# Single-residue edits to an antibody Fv designed against a putative pterin-4-alpha-carbinolamine dehydratase

The target was a putative pterin-4-alpha-carbinolamine dehydratase from Actinomycetota.

Target sequence (residues cited without a prefix): MAVLSNDQVDAALPNLPGWERAAGALRRSVKFPTFLDGIDAVRRVAEFAEEKDHHPDIDIRWRTVTFALVTHAAGGITEKDVQMAEEINRILSD

Starting Fv (heavy chain H: and light chain L:, each numbered sequentially): VH: EVQLVESGGGLVKPGGSLKLSCAASGFTLSSHPMSWVRQTPEKRLELVAHINQDGDKKYYPDTVKGRFTISRDNAKNTLYLQMSSLKSEDTAMYYCTRGLRTTNLMVYWGQGTTLTVSS VL: DIVMTQSHKFMSTSVGDRVSITCKASQDLIGLLAWYQQRPGQSPKLLIYSAMSRDTGVPDRFTGSGSGTDFTFTISSVQAEDLAVYYCQQTLLFPRTFGGGTKLEIK

Here is the predicted structure of the unmutated complex.
């Protein structure tokens, strides 16, 4: 699994609304209307992450959930992280 | 239920102009990215216009840039494609498509309206 | 612009067969590839996004695979209703270009 260059990651960002490259990872923060809405979103993301065996770091602060994606085994951002970011966006669009 | 209904297609001479409409229902049009995609008689698909969710960025491939303009009327919940300087190669079925709020994937498609550019 | 190539314009198969349709990109797509189905007389329908993720309601027999520049769409057991043209689309860079399509004919 190849680590993406910063230029490759930056090329993908326009197709990943809400995501940014930060601290060597892809990161998105979302504020939900209620705490339970955020928990439901995390549950749905977790189900997909288990299916694909690729997991974001998830930080929950009341109604704000932050997702961070990096492929630790590769030492950087890979296309798995980009694909997971698109899926998270699709889940959050529901 | 999300629905997209295109209209305004017809027969136009080369050099002519035509405005296509896409009436949206079941959602607020200004909350989603929208596109026009055409399908040629040879069944090739080509994205010809895109407007982002906020409406402040519009994109066109070089094949139509300067001739086509995408716009929307939020009060009428309607998307438009203004076409000018039409060429025979613009002959196609024109589809209106909608993405999800946070993605540009073309999840919803209308049934299309046909433009024929012929002498 | 990114050129998307589907090398087979036509493929013939039978109900119950496994069929695979290929798509090649002129540059690395970073996994941002979609597949669409267009049945006769209908508009295109999204089946697969992010190279391998099925859209809501898409049957399990439809799968996507591949990475980099080489992508494959597979129907594990073809059904009569799968008669359609299948298009790949890169979703990395504007304009988000389509492949030329592969028409699947059912014997």
């Amino acid at each position: 699994m190849a680590v993406l260059s910063n230029d490759q990651v930056d090329a993908a960002l326009p197709n990943l609304p809400g995501w940014e490259r930060a601290a060597g990872a892809l990161r998105r923060s979302v504020k939900f209307p209620t705490f339970l809405d955020g928990i439901d979103a995390v549950r749905r993301v977790a189900e997909f992450a288990e299916e694909k065996d690729h997991h974001p770091d998830i930080d929950i602060r009341w109604r704000t959930v932050t997702f961070a994606l990096v492929t630790h085994a590769a030492g950087g951002i890979t296309e798995k992280d980009v694909q997971m970011a698109e899926e998270i966006n699709r889940i959050l669009s529901d | 239920e999300v629905q997209l209904v295109e209209s305004g297609g017809g027969l136009v001479k080369p050099g002519g102009s035509l405005k296509l409409s896409c009436a949206a229902s079941g959602f607020t049009l200004s909350s989603h990215p929208m596109s026009w995609v055409r399908q040629t008689p040879e069944k090739r698909l080509e994205l010809v216009a895109h407007i982002n969710q906020d409406g402040d960025k519009k994109y066109y491939p070089d094949t139509v840039k300067g001739r086509f303009t995408i716009s929307r009327d939020n009060a009428k919940n309607t998307l438009y494609l203004q076409m000018s300087s039409l060429k025979s190669e613009d002959t196609a079925m024109y589809y209106c498509t909608r993405g999800l709020r946070t993605t540009n994937l073309m999840v919803y498609w209308g049934q299309g309206t046909t433009l024929t550019v012929s002498s | 612009d990114i050129v998307m190539t589907q090398s087979h314009k036509f493929m013939s198969t039978s109900v119950g067969d496994r069929v695979s349709i290929t798509c090649k990109a002129s540059q690395d797509l970073i996994g941002l590839l979609a597949w669409y189905q267009q049945r006769p007389g209908q508009s295109p329908k999204l089946l697969i996004y992010s190279a391998m993720s099925r859209d809501t309601g898409v049957p399990d027999r439809f799968t996507g695979s591949g990475s980099g520049t080489d992508f494959t769409f597979t129907i594990s057991s073809v059904q009569a209703e799968d008669l359609a043209v299948y298009y790949c689309q890169q979703t990395l860079l504007f304009p988000r270009t389509f492949g030329g399509g592969t028409k699947l004919e059912i014997k």

All structures and outcomes below were computed predictions, and none was measured in a laboratory.

## 1. H:Asn104→Gly

The edit removed the side chain of H:Asn104 in CDR-H3, which grazed target Pro14 and Asn15. The predicted effect on affinity was strongly detrimental, and the starting Fv remained the working design. The variant could not be placed reliably on the target. Such light contacts hardly explained the loss, although glycine may have made the loop too flexible.

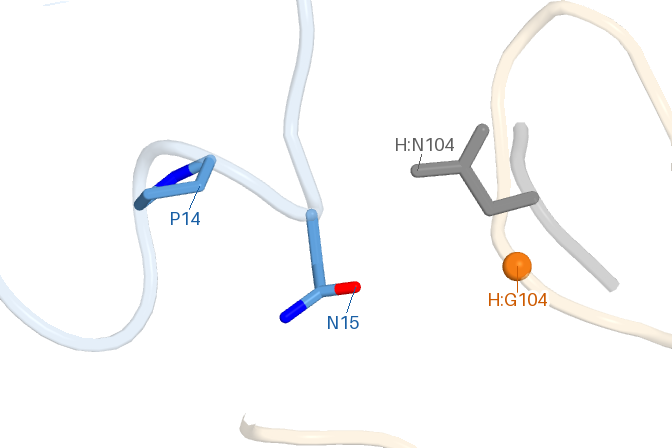
H:Asn104→Gly beside Pro14 and Asn15, with the old residue in gray, the new one in orange and target residues in blue. Here and below, any dashes link polar atoms that lie close in one sampled model; some don't hold up in repeat predictions, and the text doesn't count them.

## 2. L:Tyr49→Trp

Tryptophan replaced the framework residue L:Tyr49, which hydrogen-bonded to Glu87 and lay against Glu87 and Arg90 on a target helix. The variant's modelled grip on the target loosened, and the edit was dropped. No dependable binding arrangement emerged. The larger ring lacks the tyrosine hydroxyl and probably could not reproduce its fit beside Glu87.

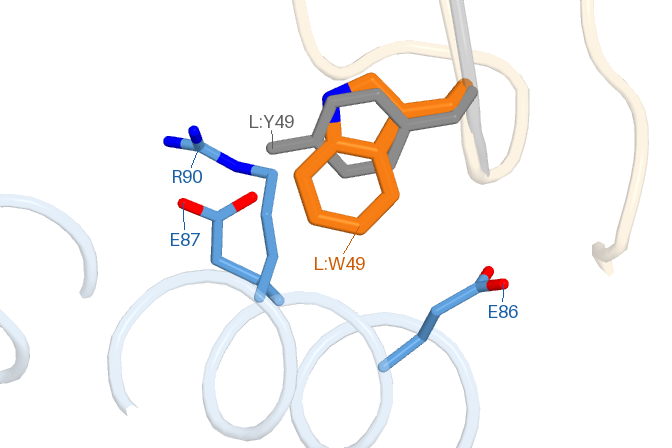
L:Tyr49→Trp with target Glu86, Glu87 and Arg90.

## 3. H:Val107→Asp

This edit put a negative charge at H:Val107, a CDR-H3 residue in marginal contact with Arg90. It was predicted to be neutral for binding and was not kept. The aspartate formed no lasting contact, even with the oppositely charged Arg90. Elsewhere, L:Leu32 met Asn15 and L:Tyr49 gained a hydrogen bond to Arg90, while H:Leu100 left Ser93 and H:Thr102 lost its backbone hydrogen bonds to Asn89 and Ser93. These shifts may have offset one another.

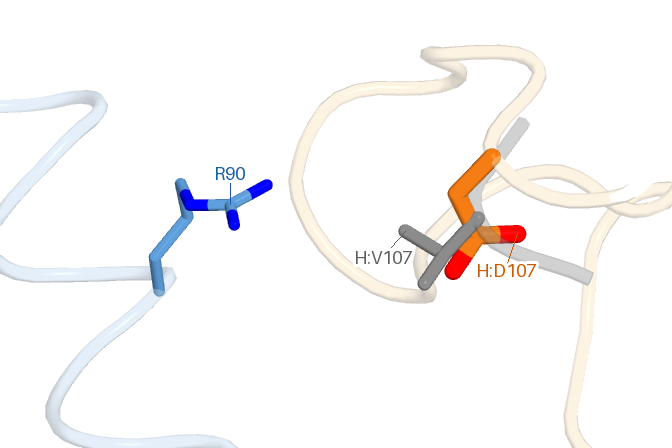
H:Val107→Asp with target Arg90.

## 4. L:Ile30→Asn

Asparagine replaced L:Ile30 in CDR-L1, which nestled among Leu4, Gln8, Glu79 and Val82. Relative to the working design, the variant was predicted to be a much weaker binder, and it was discarded. Its position on the target was uncertain. Asparagine is similar to isoleucine in size but polar, so it likely made a poor partner for the nonpolar Leu4 and Val82.

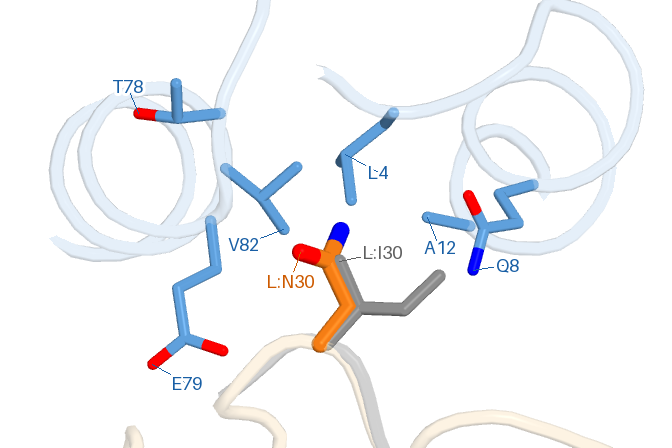
L:Ile30→Asn, superimposed on the earlier design's pose, with target Leu4, Gln8, Ala12, Thr78, Glu79 and Val82.

## 5. H:Val107→Ile

H:Val107, which only brushed Arg90, was enlarged to isoleucine. The modelled interface bound about as well as before, and the working design kept valine. Isoleucine made the same glancing contact. Together with the aspartate variant, this suggested that the side chain lay too far toward the edge of the interface to matter much.

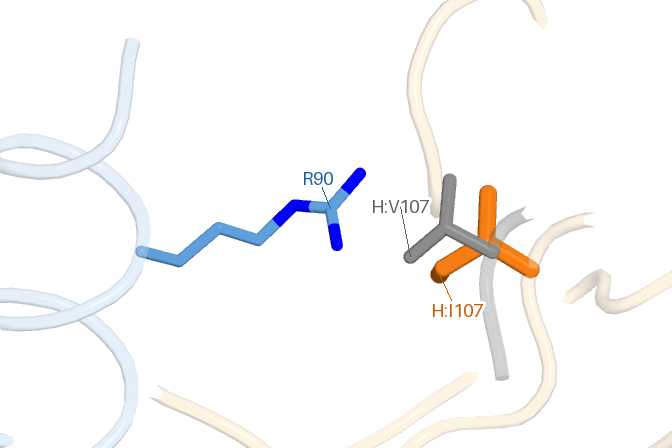
H:Val107→Ile with target Arg90.

## 6. L:Asp55→Pro

Proline replaced L:Asp55 in CDR-L2, the salt-bridge partner of Arg90. With this edit applied, binding was expected to go down, so aspartate stayed. The prediction did not settle on a bound structure. Loss of the charge pair was the simplest explanation, although proline could also have distorted the backbone.

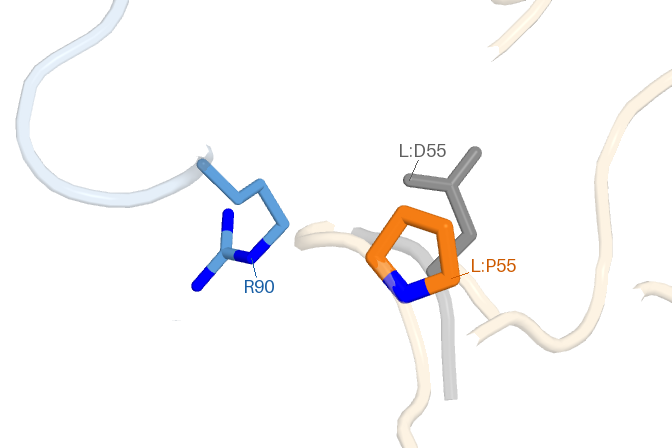
L:Asp55→Pro with target Arg90.

## 7. L:Ile30→Phe

The edit introduced an aromatic ring where L:Ile30 contacted Leu4, Gln8, Glu79 and Val82. The computed effect on affinity was severely detrimental, and the edit was rejected. No trustworthy complex was obtained. Because phenylalanine is also hydrophobic, the result suggested that this site selected for size and shape as well as nonpolar character.

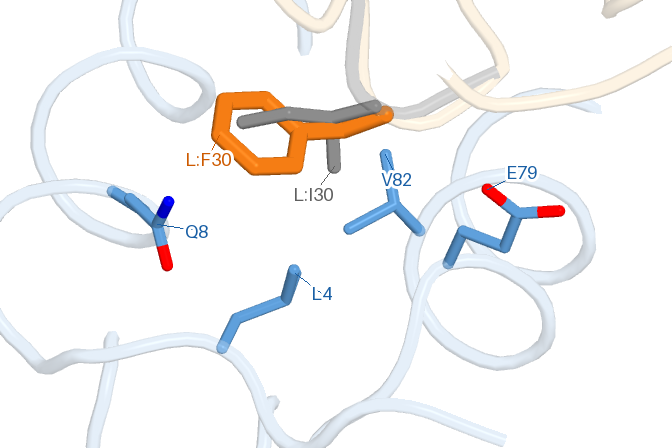
L:Ile30→Phe with target Leu4, Gln8, Glu79 and Val82.

## 8. L:Tyr49→Glu

Glutamate took the place of L:Tyr49, which rested on Glu87 and Arg90 and hydrogen-bonded to the former. The predicted grip loosened sharply, and tyrosine was retained. The variant had no well-defined placement. Although Arg90 offered a positive charge, the edit removed the ring and probably brought a carboxylate close to Glu86 and Glu87. Such repulsion could explain why glutamate fared worse than tryptophan.

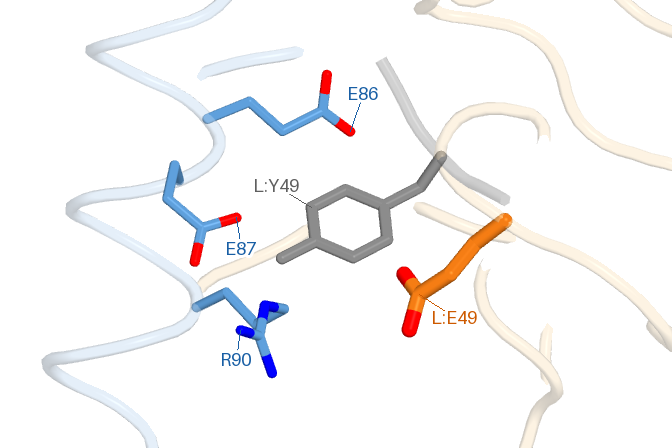
L:Tyr49→Glu with target Glu86, Glu87 and Arg90.

## 9. H:Thr103→Ser

The edit trimmed a methyl group from H:Thr103 in CDR-H3, which leaned on Asn89. It amounted to a neutral edit for predicted binding and was not carried forward. Serine gave up that contact and only skimmed Ser93, while the neighbouring H:Thr102 came to rest against Arg28. The lost packing was apparently either minor or compensated.

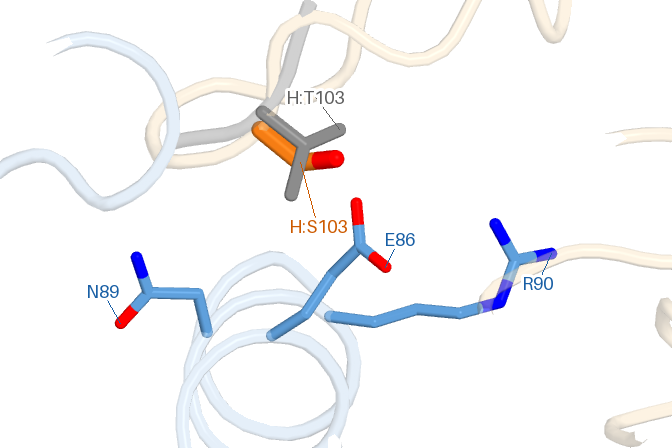
H:Thr103→Ser with target Glu86, Asn89 and Arg90.

## 10. L:Leu92→Tyr

Tyrosine replaced L:Leu92 in CDR-L3, which contacted Ala12 and hydrogen-bonded through its backbone to Asn15. The variant was a stronger predicted binder and became the working design.

L:Tyr92 preserved those interactions, extended its packing to Ala11 and formed a hydrogen bond to the backbone of Gln8. Elsewhere, L:Thr56 gained a hydrogen bond to Arg90. The small alanine side chains probably left room for a broad ring to lie along the helix, with its hydroxyl within reach of the target backbone.

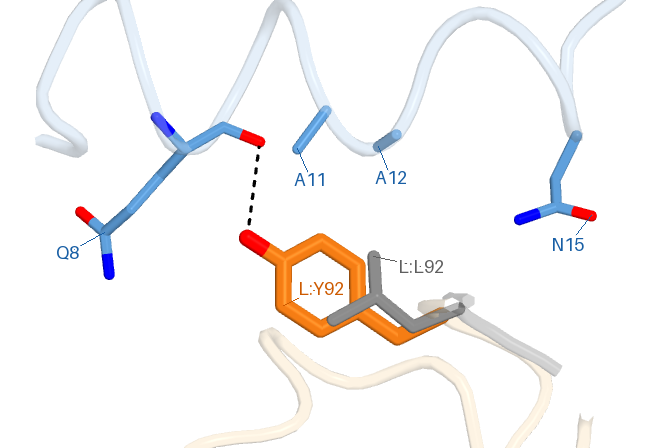
L:Leu92→Tyr with target Gln8, Ala11, Ala12 and Asn15.

## 11. L:Arg96→Tyr

L:Arg96 in CDR-L3, which hydrogen-bonded to Asn15, was changed to tyrosine. The interface was predicted to bind better, and the edit joined L:Tyr92 in the working design.

The new side chain made only slight contact with Pro14 and Asn15. L:Ser53 gained a hydrogen bond to Glu87, but the backbone bonds from H:Thr102 to Ser93 and from L:Tyr92 to Asn15 disappeared, as did the contact of L:Ile30 with Gln8. These changes did not readily explain the improvement. One possibility was that tyrosine avoided the cost of partly burying a positive charge.

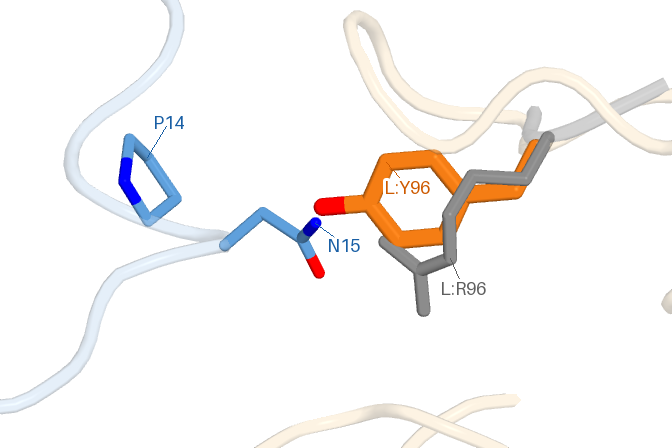
L:Arg96→Tyr with target Pro14 and Asn15.

## 12. L:Phe94→Pro

Proline replaced L:Phe94, a CDR-L3 residue with no persistent target contact. Binding was expected to stay essentially flat with this edit, and the working design was unchanged. Proline did not engage the target either, which likely explained why so different a residue was tolerated.

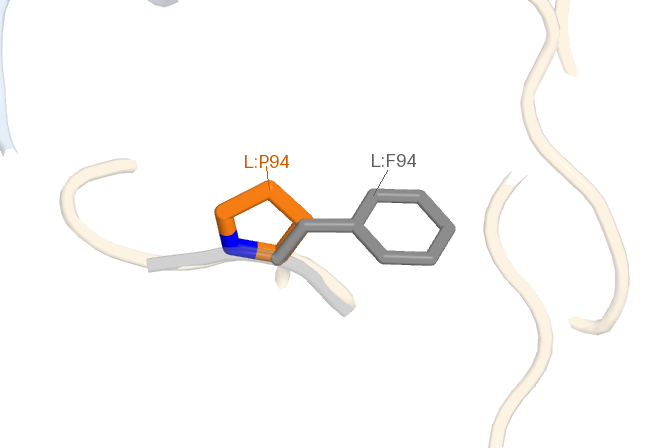
L:Phe94→Pro, with no target residue near enough to be drawn.

## 13. L:Tyr92→Val

Valine replaced L:Tyr92, which covered Ala11 and Ala12 and hydrogen-bonded to the Gln8 backbone. The predicted effect on affinity was highly detrimental, so tyrosine stayed. The bound geometry could not be assigned with confidence. Valine is shorter than both tyrosine and the original leucine, and it may have failed to reach the helix, besides lacking a hydroxyl for Gln8.

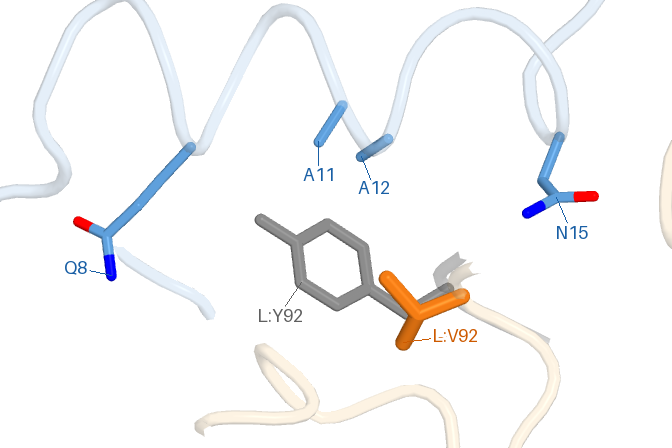
L:Tyr92→Val with target Gln8, Ala11, Ala12 and Asn15.

## 14. L:Ile30→Arg

Arginine was substituted for L:Ile30, which in the working design sat against Leu4 and Val82. The computed grip loosened greatly, and the edit was set aside. No reliable complex formed, despite the nearby Glu79 as a possible charge partner. A long, charged side chain presumably suited this nonpolar patch poorly. With the asparagine and phenylalanine variants, it pointed to a preference for a compact aliphatic residue.

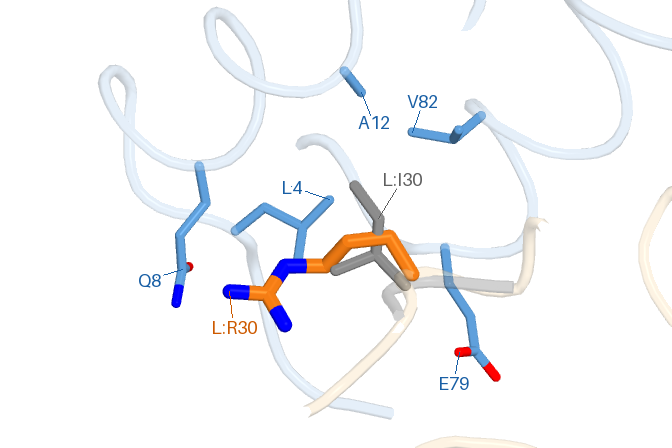
L:Ile30→Arg with target Leu4, Gln8, Ala12, Glu79 and Val82.

## 15. H:Thr102→Tyr

Tyrosine replaced H:Thr102 in CDR-H3. The threonine lay against Arg28 and Asn89, shared backbone-mediated hydrogen bonds with Asn89 and hydrogen-bonded to Ser93. The edit was a large upgrade to predicted binding and entered the working design.

H:Tyr102 bonded through its backbone to Asn89 and Ser93 and spread across Asn89, Leu92 and Ser93 of the target. The adjacent H:Thr103 also gained contact with Arg90. The ring probably covered nonpolar surface on target Leu92 that threonine could not reach, which would have outweighed the loss of the threonine side chain's hydrogen bonds.

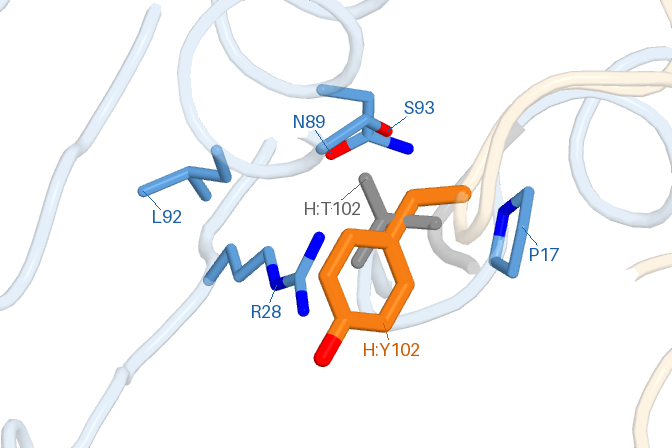
H:Thr102→Tyr with target Pro17, Arg28, Asn89, Leu92 and Ser93.

## 16. L:Leu93→Thr

The edit exchanged L:Leu93, a CDR-L3 residue touching Ala11, for the smaller, more polar threonine. The modelled interface bound much the same, and leucine was retained. Threonine maintained the Ala11 contact, which evidently did not require leucine. A hydrogen bond from H:Asn104 to the Pro14 backbone was lost without apparent cost.

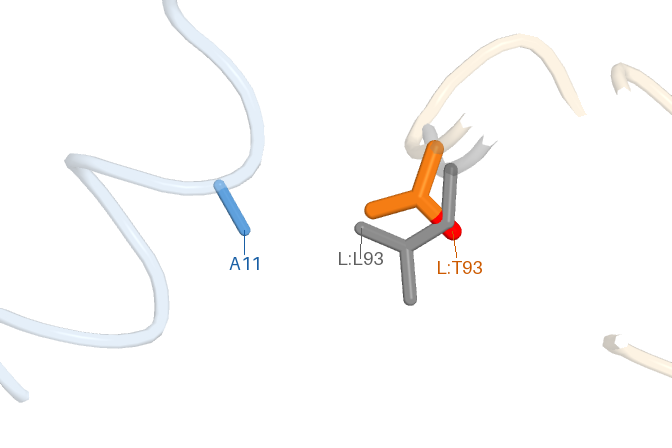
L:Leu93→Thr with target Ala11.

## 17. H:Tyr102→Lys

Lysine replaced H:Tyr102, which lay across target Asn89, Leu92 and Ser93 and made backbone hydrogen bonds to Asn89 and Ser93. With this edit, predicted binding went down steeply, and the working design kept tyrosine.

Lysine held on to Asn89 but lost Leu92 and Ser93, and it placed its positive charge near Arg28. A new backbone hydrogen bond from H:Arg101 to Ser93 did not make up the difference. Reduced packing and charge repulsion probably both contributed.

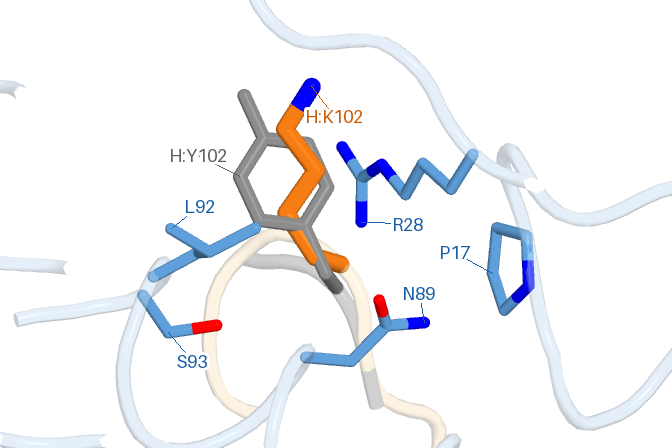
H:Tyr102→Lys with target Pro17, Arg28, Asn89, Leu92 and Ser93.

## 18. H:Tyr102→His

The edit put a smaller ring in place of H:Tyr102, where it engaged target Asn89, Leu92 and Ser93. The expected effect on affinity was detrimental, and the edit was not adopted.

Histidine still contacted Asn89 and Leu92, kept the backbone bond to Asn89, and added packing and a hydrogen bond with Arg28. However, it lost Ser93, and H:Thr103 no longer met Arg90. The smaller ring seemed to reproduce only part of the tyrosine's coverage, consistent with a milder loss than that seen with lysine.

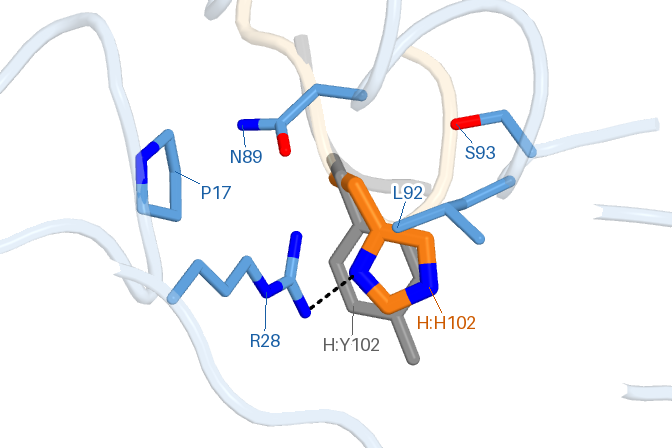
H:Tyr102→His with target Pro17, Arg28, Asn89, Leu92 and Ser93.

## Final design

The best design combined L:Leu92→Tyr, L:Arg96→Tyr and H:Thr102→Tyr. It was predicted to bind far better than the starting Fv, and its interface was modelled with confidence.

Final sequence: VH: EVQLVESGGGLVKPGGSLKLSCAASGFTLSSHPMSWVRQTPEKRLELVAHINQDGDKKYYPDTVKGRFTISRDNAKNTLYLQMSSLKSEDTAMYYCTRGLRYTNLMVYWGQGTTLTVSS VL: DIVMTQSHKFMSTSVGDRVSITCKASQDLIGLLAWYQQRPGQSPKLLIYSAMSRDTGVPDRFTGSGSGTDFTFTISSVQAEDLAVYYCQQTYLFPYTFGGGTKLEIK

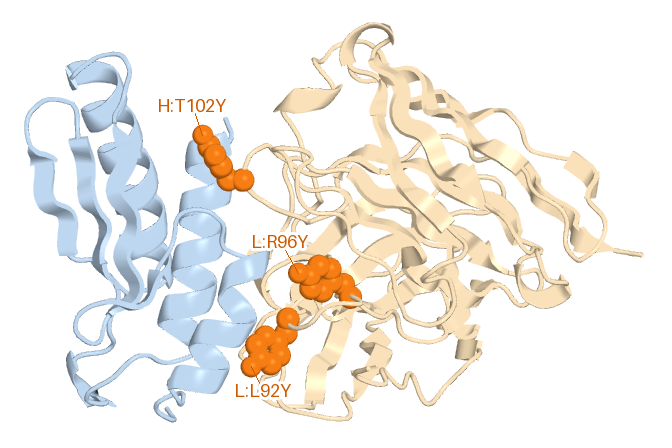
The final complex, with the target in pale blue, the binder in pale orange and the side chains that differ from the start as orange spheres.

## What the predictions favored

The predictions favored tyrosines laid against the target's helices: H:Tyr102 over Asn89, Leu92 and Ser93, L:Tyr92 over Ala11 and Ala12 with a bond to the Gln8 backbone, and L:Tyr49 against Glu87 and Arg90. They also favored the compact aliphatic L:Ile30 beside Leu4 and Val82, and the acidic L:Asp55 opposite Arg90. Near Pro14 and Asn15, L:Tyr96 was preferred to arginine and H:Asn104 to glycine, for reasons the contacts left unclear.

Hydrogen bonds from L:Gly31 and L:Ser50 to Gln83, from L:Ser50 to Glu86 and from L:Thr91 to Asn15 appeared in both the starting and final designs, but those binder residues were never edited. H:Thr103, H:Val107, L:Leu93 and L:Phe94 tolerated the edits tried without gaining from them.

The predictions argued against a polar, charged or bulky replacement for L:Ile30, an acid or larger ring for L:Tyr49, proline for L:Asp55, a short side chain for L:Tyr92, and a smaller ring or, above all, a positively charged lysine for H:Tyr102 beside Arg28.